# Recognizing a small-residue patch and a histidine cluster on a DUF3168 protein

The target is a DUF3168 domain-containing protein from Micromonosporaceae. Its site poses a mixed chemical problem: a loop of small residues offers little to grip, while nearby histidines present rings that can both pack and form hydrogen bonds. The binder, a nanobody, must accommodate these together with an adjoining helix. All structures and binding effects described here are computed, and none is measured.

Target sequence: MLPDAERLALAYLRARPALAGIRFGTERPVDLAERVPLVVIERIGGVSSAPSWRGGALSDRPAIHLQAWHGPHRAHARTLLLAVLHELALARGVVLPEGVIVRAAVLAGPTAVPDPGAPEHLHRHTATVQLTTR

Starting nanobody: EVQLVESGGGLVQAGGSLRLSCAASGSDADHIVERWYRQAPGKQRELVASITYGGRTKYVDSVKGRFTISRDNAENTLYLQMNSLKPEDTAVYYCWDLVIGDVLSSYWGQGTQVTVSS

Here is the predicted structure of the unmutated complex.
């Protein structure tokens, strides 16, 4: 059975000492300003790998969208995202109760993506990472 | 340059009180000072109390009802009020600063000794 990619990514990131003090979640909270520094993760795609000569799907390649929120300086939201991407780049053959992260690759970003509905002092940077999971 | 200064420790009799403070400074970075830790002789450093920006607090069970964490946002100073002190509270107390500037980093202060005598 393939793991829940969001739960697996959360479990990995929440355990990283270098990311201690950073909040992680799967939904943007209503009280955003009270929750920064915050990284929101969401699976936005990817397919279960099926092709083998036996036809079994033994791995998954989820695409995970990352939104890093912080302020008052826009550069600090970028710093937060880069730290998360660095730790994901270290995920090679990581075995957790939630599953296995075989590897991670950045597909897009980091990019500043303003949100007009957010408080003016809070900034967002986003990236997309593809995991290989089992 | 990051500076993280704990103060307020000392020697106190069991049942007494102390108030610890922690102030962080450094240019061009956000200092997120939300946690007190302690380390007793021969033990690992443990989280004692934490407070979020919005004021939500958490405590290790052994200090609930006796210790109160607070933050003065105007002074960017973290406090730990310790009442009804017991000899098992004897430890070096540390605050921990998560610094978000050009890079993500974290810092421990030098610590402040709390010694509770019988």
């Amino acid at each position: 059975m393939l793991p829940d990619a969001e739960r697996l990514a959360l479990a990995y990131l929440r355990a990283r000492p270098a990311l201690a003090g950073i909040r992680f979640g799967t939904e943007r909270p209503v009280d955003l300003a009270e929750r920064v520094p915050l990284v929101v993760i969401e699976r936005i795609g990817g397919v279960s790998s099926a092709p083998s000569w036996r036809g079994g799907a033994l791995s998954d390649r989820p695409a995970i969208h990352l939104q890093a929120w912080h302020g008052p300086h826009r550069a600090h939201a970028r710093t937060l995202l880069l730290a998360v991407l660095h730790e994901l780049a270290l995920a090679r053959g990581v075995v957790l109760p939630e599953g296995v992260i075989v590897r991670a690759a950045v597909l897009a970003g980091p990019t500043a993506v303003p949100d007009p509905g957010a408080p003016e002092h809070l900034h967002r940077h986003t990236a997309t990472v593809q995991l290989t999971t089992r | 340059e990051v500076q993280l200064v704990e103060s307020g420790g000392g020697l106190v009799q069991a049942g007494g009180s102390l108030r610890l403070s922690c102030a962080a400074s450094g240019s061009d970075a956000d200092h997120i000072v939300e946690r007190w830790y302690r380390q007793a002789p021969g033990k690992q450093r443990e989280l004692v109390a934490s407070i979020t920006y919005g004021g939500r607090t958490k405590y290790v069970d052994s200090v609930k009802g006796r210790f109160t964490i607070s933050r003065d946002n105007a002074e960017n100073t973290l406090y730990l009020q310790m009442n009804s002190l017991k000899p098992e509270d004897t430890a070096v107390y540390y605050c921990w600063d998560l610094v978000i500037g050009d890079v993500l980093s974290s810092y421990w202060g030098q610590g402040t000794q709390v010694t509770v005598s019988s």

Numbering runs sequentially along each chain and follows no antibody scheme. Each step is compared with the parent sequence, the best design up to that point.

## CDR1 and CDR3 across the site

The first step combines Ile32Tyr + Val103His, and the predicted effect is strongly negative. In the parent sequence, CDR1 Ile32 rests against target Pro37 and His70, while CDR3 Val103 only grazes target Thr79. The variant has no reliable pose. A tyrosine ring may crowd the space that isoleucine fills, but the histidine could also be responsible.

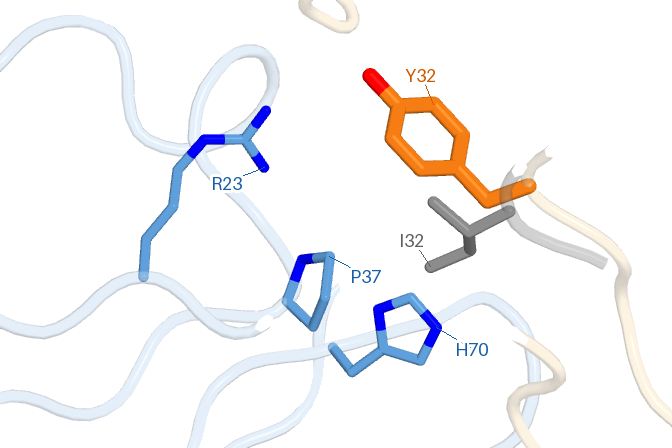
Ile32Tyr overlaid on the parent pose near target Arg23, Pro37 and His70, with the old side chain gray, the new one orange and target residues blue. These views use one predicted model apiece and draw its polar contacts as dashes; the discussion ignores those that don't recur across predictions.

With Asp28Glu + Leu98Pro, predicted binding is greatly reduced. CDR1 Asp28 brushes target His76, and CDR3 Leu98 lies against target Gly21, where leucine can cover exposed backbone. Proline has less reach and restricts its own backbone, which might explain why no convincing complex emerges, although the longer glutamate is not tested separately.

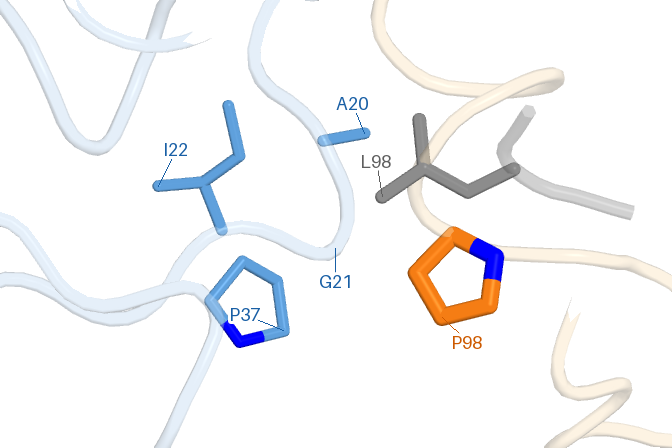
Leu98Pro overlaid on the parent pose beside target Ala20, Gly21, Ile22 and Pro37.

## CDR2 and the margins

Gly54Phe + Asp102Tyr is computed to be highly unfavorable. CDR2 Gly54 lightly touches target Glu34, and CDR3 Asp102 hydrogen-bonds through its backbone to target Thr79. The variant cannot be placed with confidence. Neither parent contact calls for a large ring, and either aromatic residue could disturb its loop.

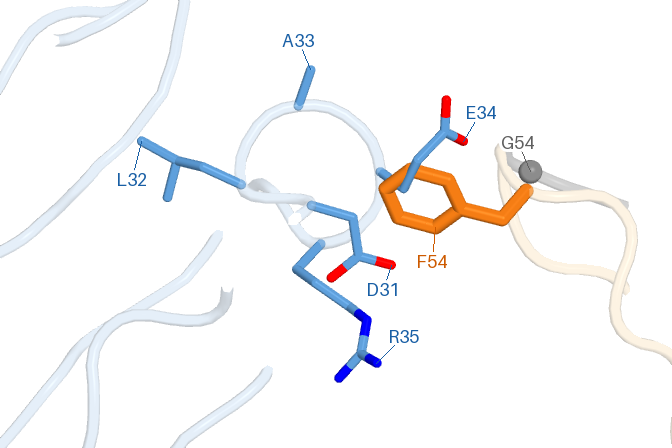
Gly54Phe overlaid on the parent pose near target Leu32, Ala33 and Glu34.

For Arg35Tyr alone, the predicted effect is strongly negative. Binder Arg35, at the end of CDR1, has only a glancing contact with target Gly21, yet the variant has no dependable pose. So slight a contact does not explain the loss; arginine may instead support the nanobody's own structure.

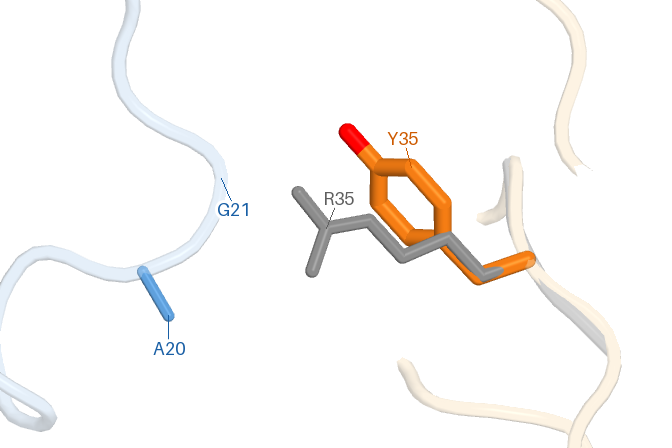
Arg35Tyr overlaid on the parent pose near target Ala20 and Gly21.

Lys58Asn, which removes a positive charge from CDR2, reduces predicted binding. Lys58 has no persistent contact with the target, and the variant's placement is uncertain, so the contacts offer no explanation. The parent sequence is still the starting design.

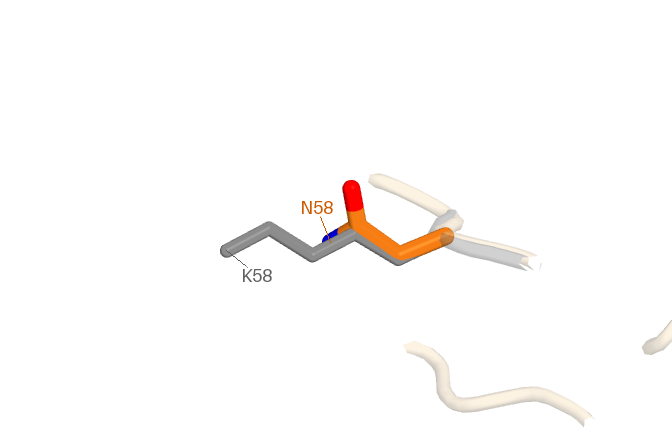
Lys58Asn overlaid on the parent pose, with no target residue close enough to draw.

## CDR1 at the histidines, CDR2 beside it

Asp30Ser + Val33Leu improves predicted binding, and both changes enter the parent sequence. Binder Asp30 hydrogen-bonds to target His70 and His76, whereas the smaller, neutral Ser30 simply packs against His76. Neither valine nor leucine at binder position 33 makes a steady contact in this step.

Elsewhere, binder Tyr53 gains packing against target Val36 and Leu122, and binder Gly54 forms a backbone-to-backbone hydrogen bond with target Ala33. Binder Ile100 loses its contact with target Pro37 and its backbone bond to His76. The benefit may come from closer engagement of CDR2, but it cannot be assigned to either change.

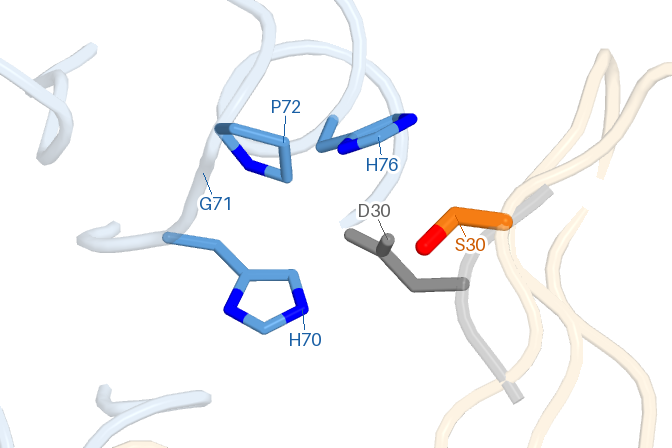
Asp30Ser beside target His70, Gly71, Pro72 and His76.

The CDR2 pair Thr52Lys + Gly54Met has a large negative predicted effect. Binder Thr52 packs against and hydrogen-bonds to target Glu34, while Gly54 supplies the backbone bond to target Ala33. Lysine might seem a natural partner for glutamate, but no credible pose results. Long side chains may fit poorly where the backbones approach so closely.

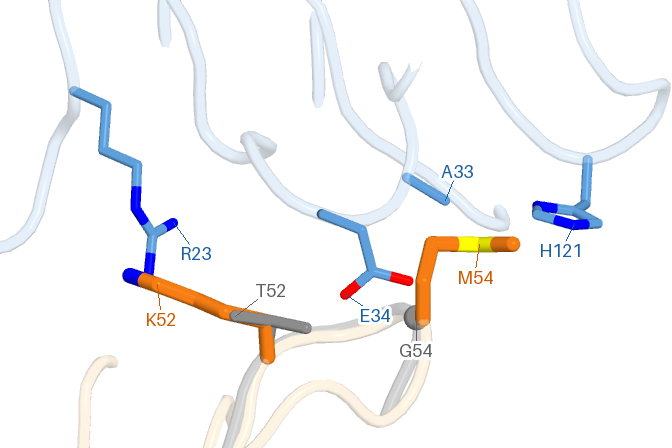
Thr52Lys + Gly54Met overlaid on the parent pose near target Arg23, Ala33, Glu34 and His121.

## CDR3 on the helix

Ile100Gln sharply reduces predicted binding. Binder Ile100 nestles against target His70, His76 and Thr79, and the glutamine variant has no well-defined pose. Although these neighbors carry polar groups, their rings and methyl group also offer packing surface. This isolated change suggests that a branched hydrocarbon suits them better than a flexible amide, which is costly to strip of water.

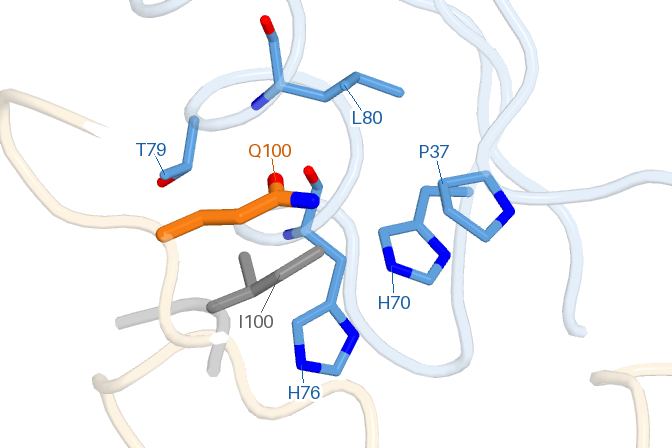
Ile100Gln among target Pro37, His70, His76, Thr79 and Leu80.

Gly101Ala + Leu104Phe is computed to be very unfavorable. The backbone of binder Gly101 hydrogen-bonds to target Thr79, and binder Leu104 makes nonpolar contact with target Ile22 and Ala83. The variant's binding mode is unresolved. Alanine may disfavor a turn that glycine allows, or phenylalanine may be too bulky against the helix.

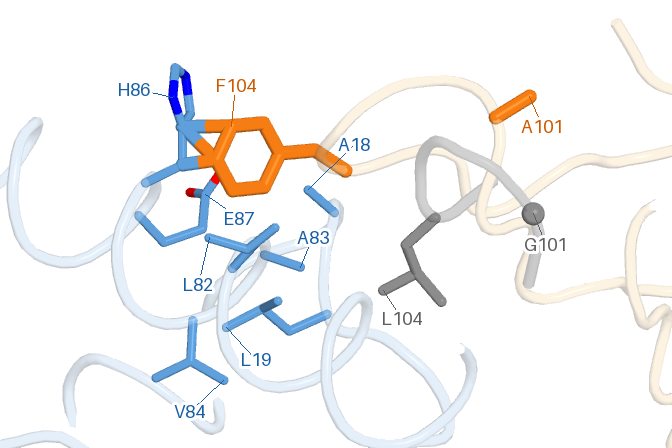
Gly101Ala + Leu104Phe near target Ala18, Leu19, Ala83 and Glu87.

## Charge at the base of CDR1

The predicted effect of the charge reversal Glu34Arg is positive, and the change is carried forward. Binder Glu34 forms a salt bridge with target Arg23, whereas Arg34 has no lasting target contact. The pose shifts: binder Asp28 now hydrogen-bonds to target His73 and, through its backbone, to His76, and binder Ser30 bonds to target His70. Binder Thr52 leaves target Glu34, and binder Tyr53 leaves target Leu122.

A plausible inference is that giving up the salt bridge lets CDR1 settle better against the histidines. An attractive ion pair need not belong to the most favorable pose.

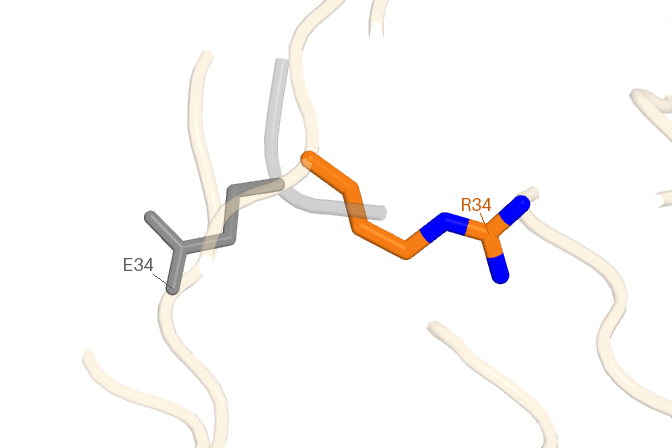
Glu34Arg with the earlier binder overlaid on the new pose and no target residue close enough to draw.

## Loop contacts in the shifted pose

Predicted binding is much reduced by Asp28Thr + Ile100Leu. Binder Asp28 holds the new bonds to target His73 and His76, and Ile100 now packs against target His76, Thr79 and Leu80. No trustworthy pose is found. Threonine lacks the carboxylate that may suit His73, while leucine keeps the hydrophobic character but moves the branch point; either could matter.

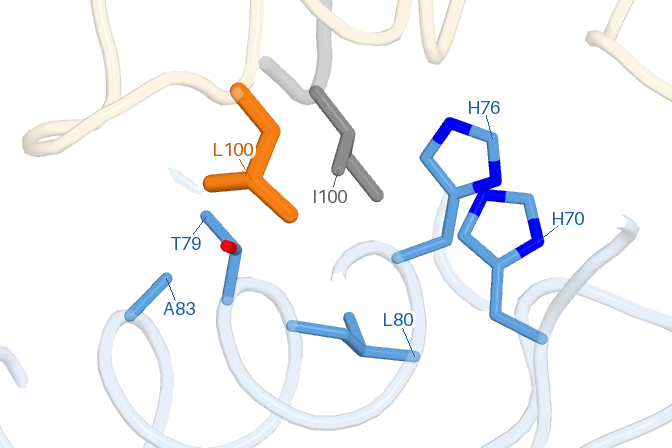
Ile100Leu near target His70, His76, Thr79, Leu80 and Ala83.

Ser30Thr + Gly101Ala has a strongly negative predicted effect. Binder Ser30 bonds to target His70 and packs against His76, while Gly101 retains its backbone bond to target Thr79. Each change adds only a methyl group, yet the complex can no longer be modelled with confidence. Gly101Ala has now appeared in two unfavorable pairs, which makes it suspect without isolating it.

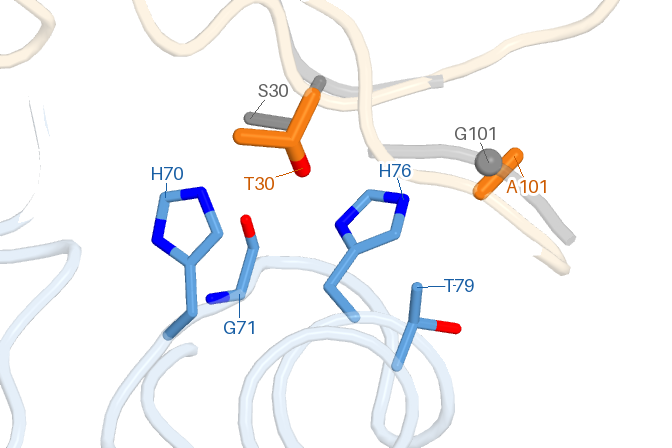
Ser30Thr + Gly101Ala overlaid on the parent pose near target His70, Gly71, His76 and Thr79.

Leu33Trp + Asp102Asn is computed to be markedly unfavorable. Binder Leu33 now covers target Ala20 and Gly21, as does tryptophan, and binder residue 102 only skims target Thr79 in either form. Binder Ile100 gains contact with target His70, while binder Ile32 loses contact with target Ile22. These modest differences do not explain so large a loss.

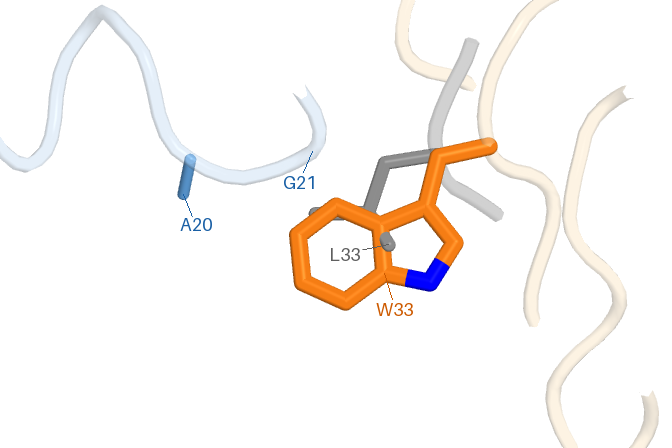
Leu33Trp beside target Ala20 and Gly21.

With Ala29Val + Asp102Pro, predicted binding is improved, and the pair joins the parent sequence. Binder residue 29 brushes target His76 and residue 102 brushes target Thr79, both before and after. The contacts therefore do not account for the gain. Valine and proline restrict backbone motion and might hold the loops in a suitable shape, but their contributions are not separated.

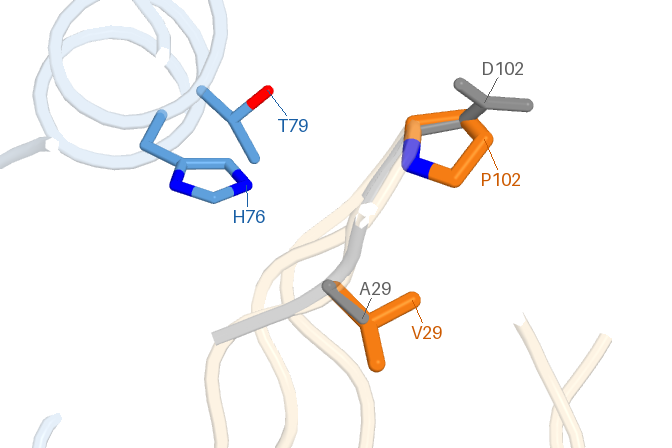
Ala29Val + Asp102Pro near target His76 and Thr79.

Leu33Thr + Ile100Tyr greatly reduces predicted binding. In the parent sequence, Leu33 covers target Ala20 and Gly21, and Ile100 fits against target His76, Thr79 and Leu80. The variant has no secure placement. Threonine may cover the loop poorly, or tyrosine may be too large for the space beside the helix.

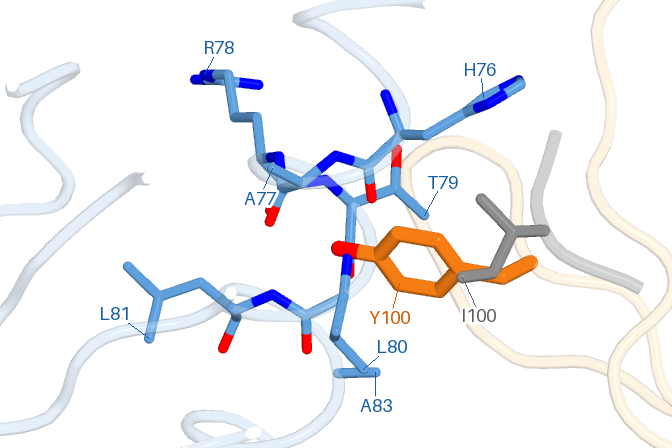
Ile100Tyr overlaid on the parent pose near target His76, Thr79, Leu80 and Ala83.

## The assembled interface

The best design carries Ala29Val + Asp30Ser + Val33Leu + Glu34Arg + Asp102Pro. Its predicted binding is greatly improved over the start, although the modelled interface is only moderately confident.

Final nanobody: EVQLVESGGGLVQAGGSLRLSCAASGSDVSHILRRWYRQAPGKQRELVASITYGGRTKYVDSVKGRFTISRDNAENTLYLQMNSLKPEDTAVYYCWDLVIGPVLSSYWGQGTQVTVSS

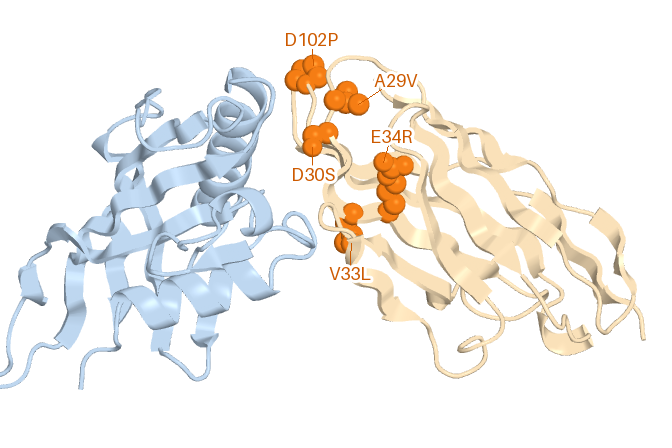
The final complex, with the target pale blue, the binder pale orange and side chains that differ from the start shown as orange spheres.

The predictions favor compact polar residues at the target's histidines: binder Asp28 bonding to His73 and His76, and Ser30 bonding to His70. Branched hydrocarbons provide much of the packing. Binder Ile32 meets target Gly21, Pro37 and His70; Leu33 covers Ala20 and Gly21; Ile100 fits against His76, Thr79 and Leu80; and Leu104 rests on Ala83. Binder Tyr53 adds an aromatic face against target Val36, Pro37 and His70, and Gly101 supplies a backbone bond to Thr79.

At the margins, the predictions favor binder Arg34 over glutamate, Val29 together with Pro102, and keeping Arg35 and Lys58. Binder Arg56 remains near the like charge of target Arg23, a possible repulsion that no step tests. The clearest thing to avoid is a polar amide in place of Ile100. New aromatic residues in the loops, and any side chain added at binder Gly54 or Gly101, are also disfavored, though that evidence comes mostly from paired changes.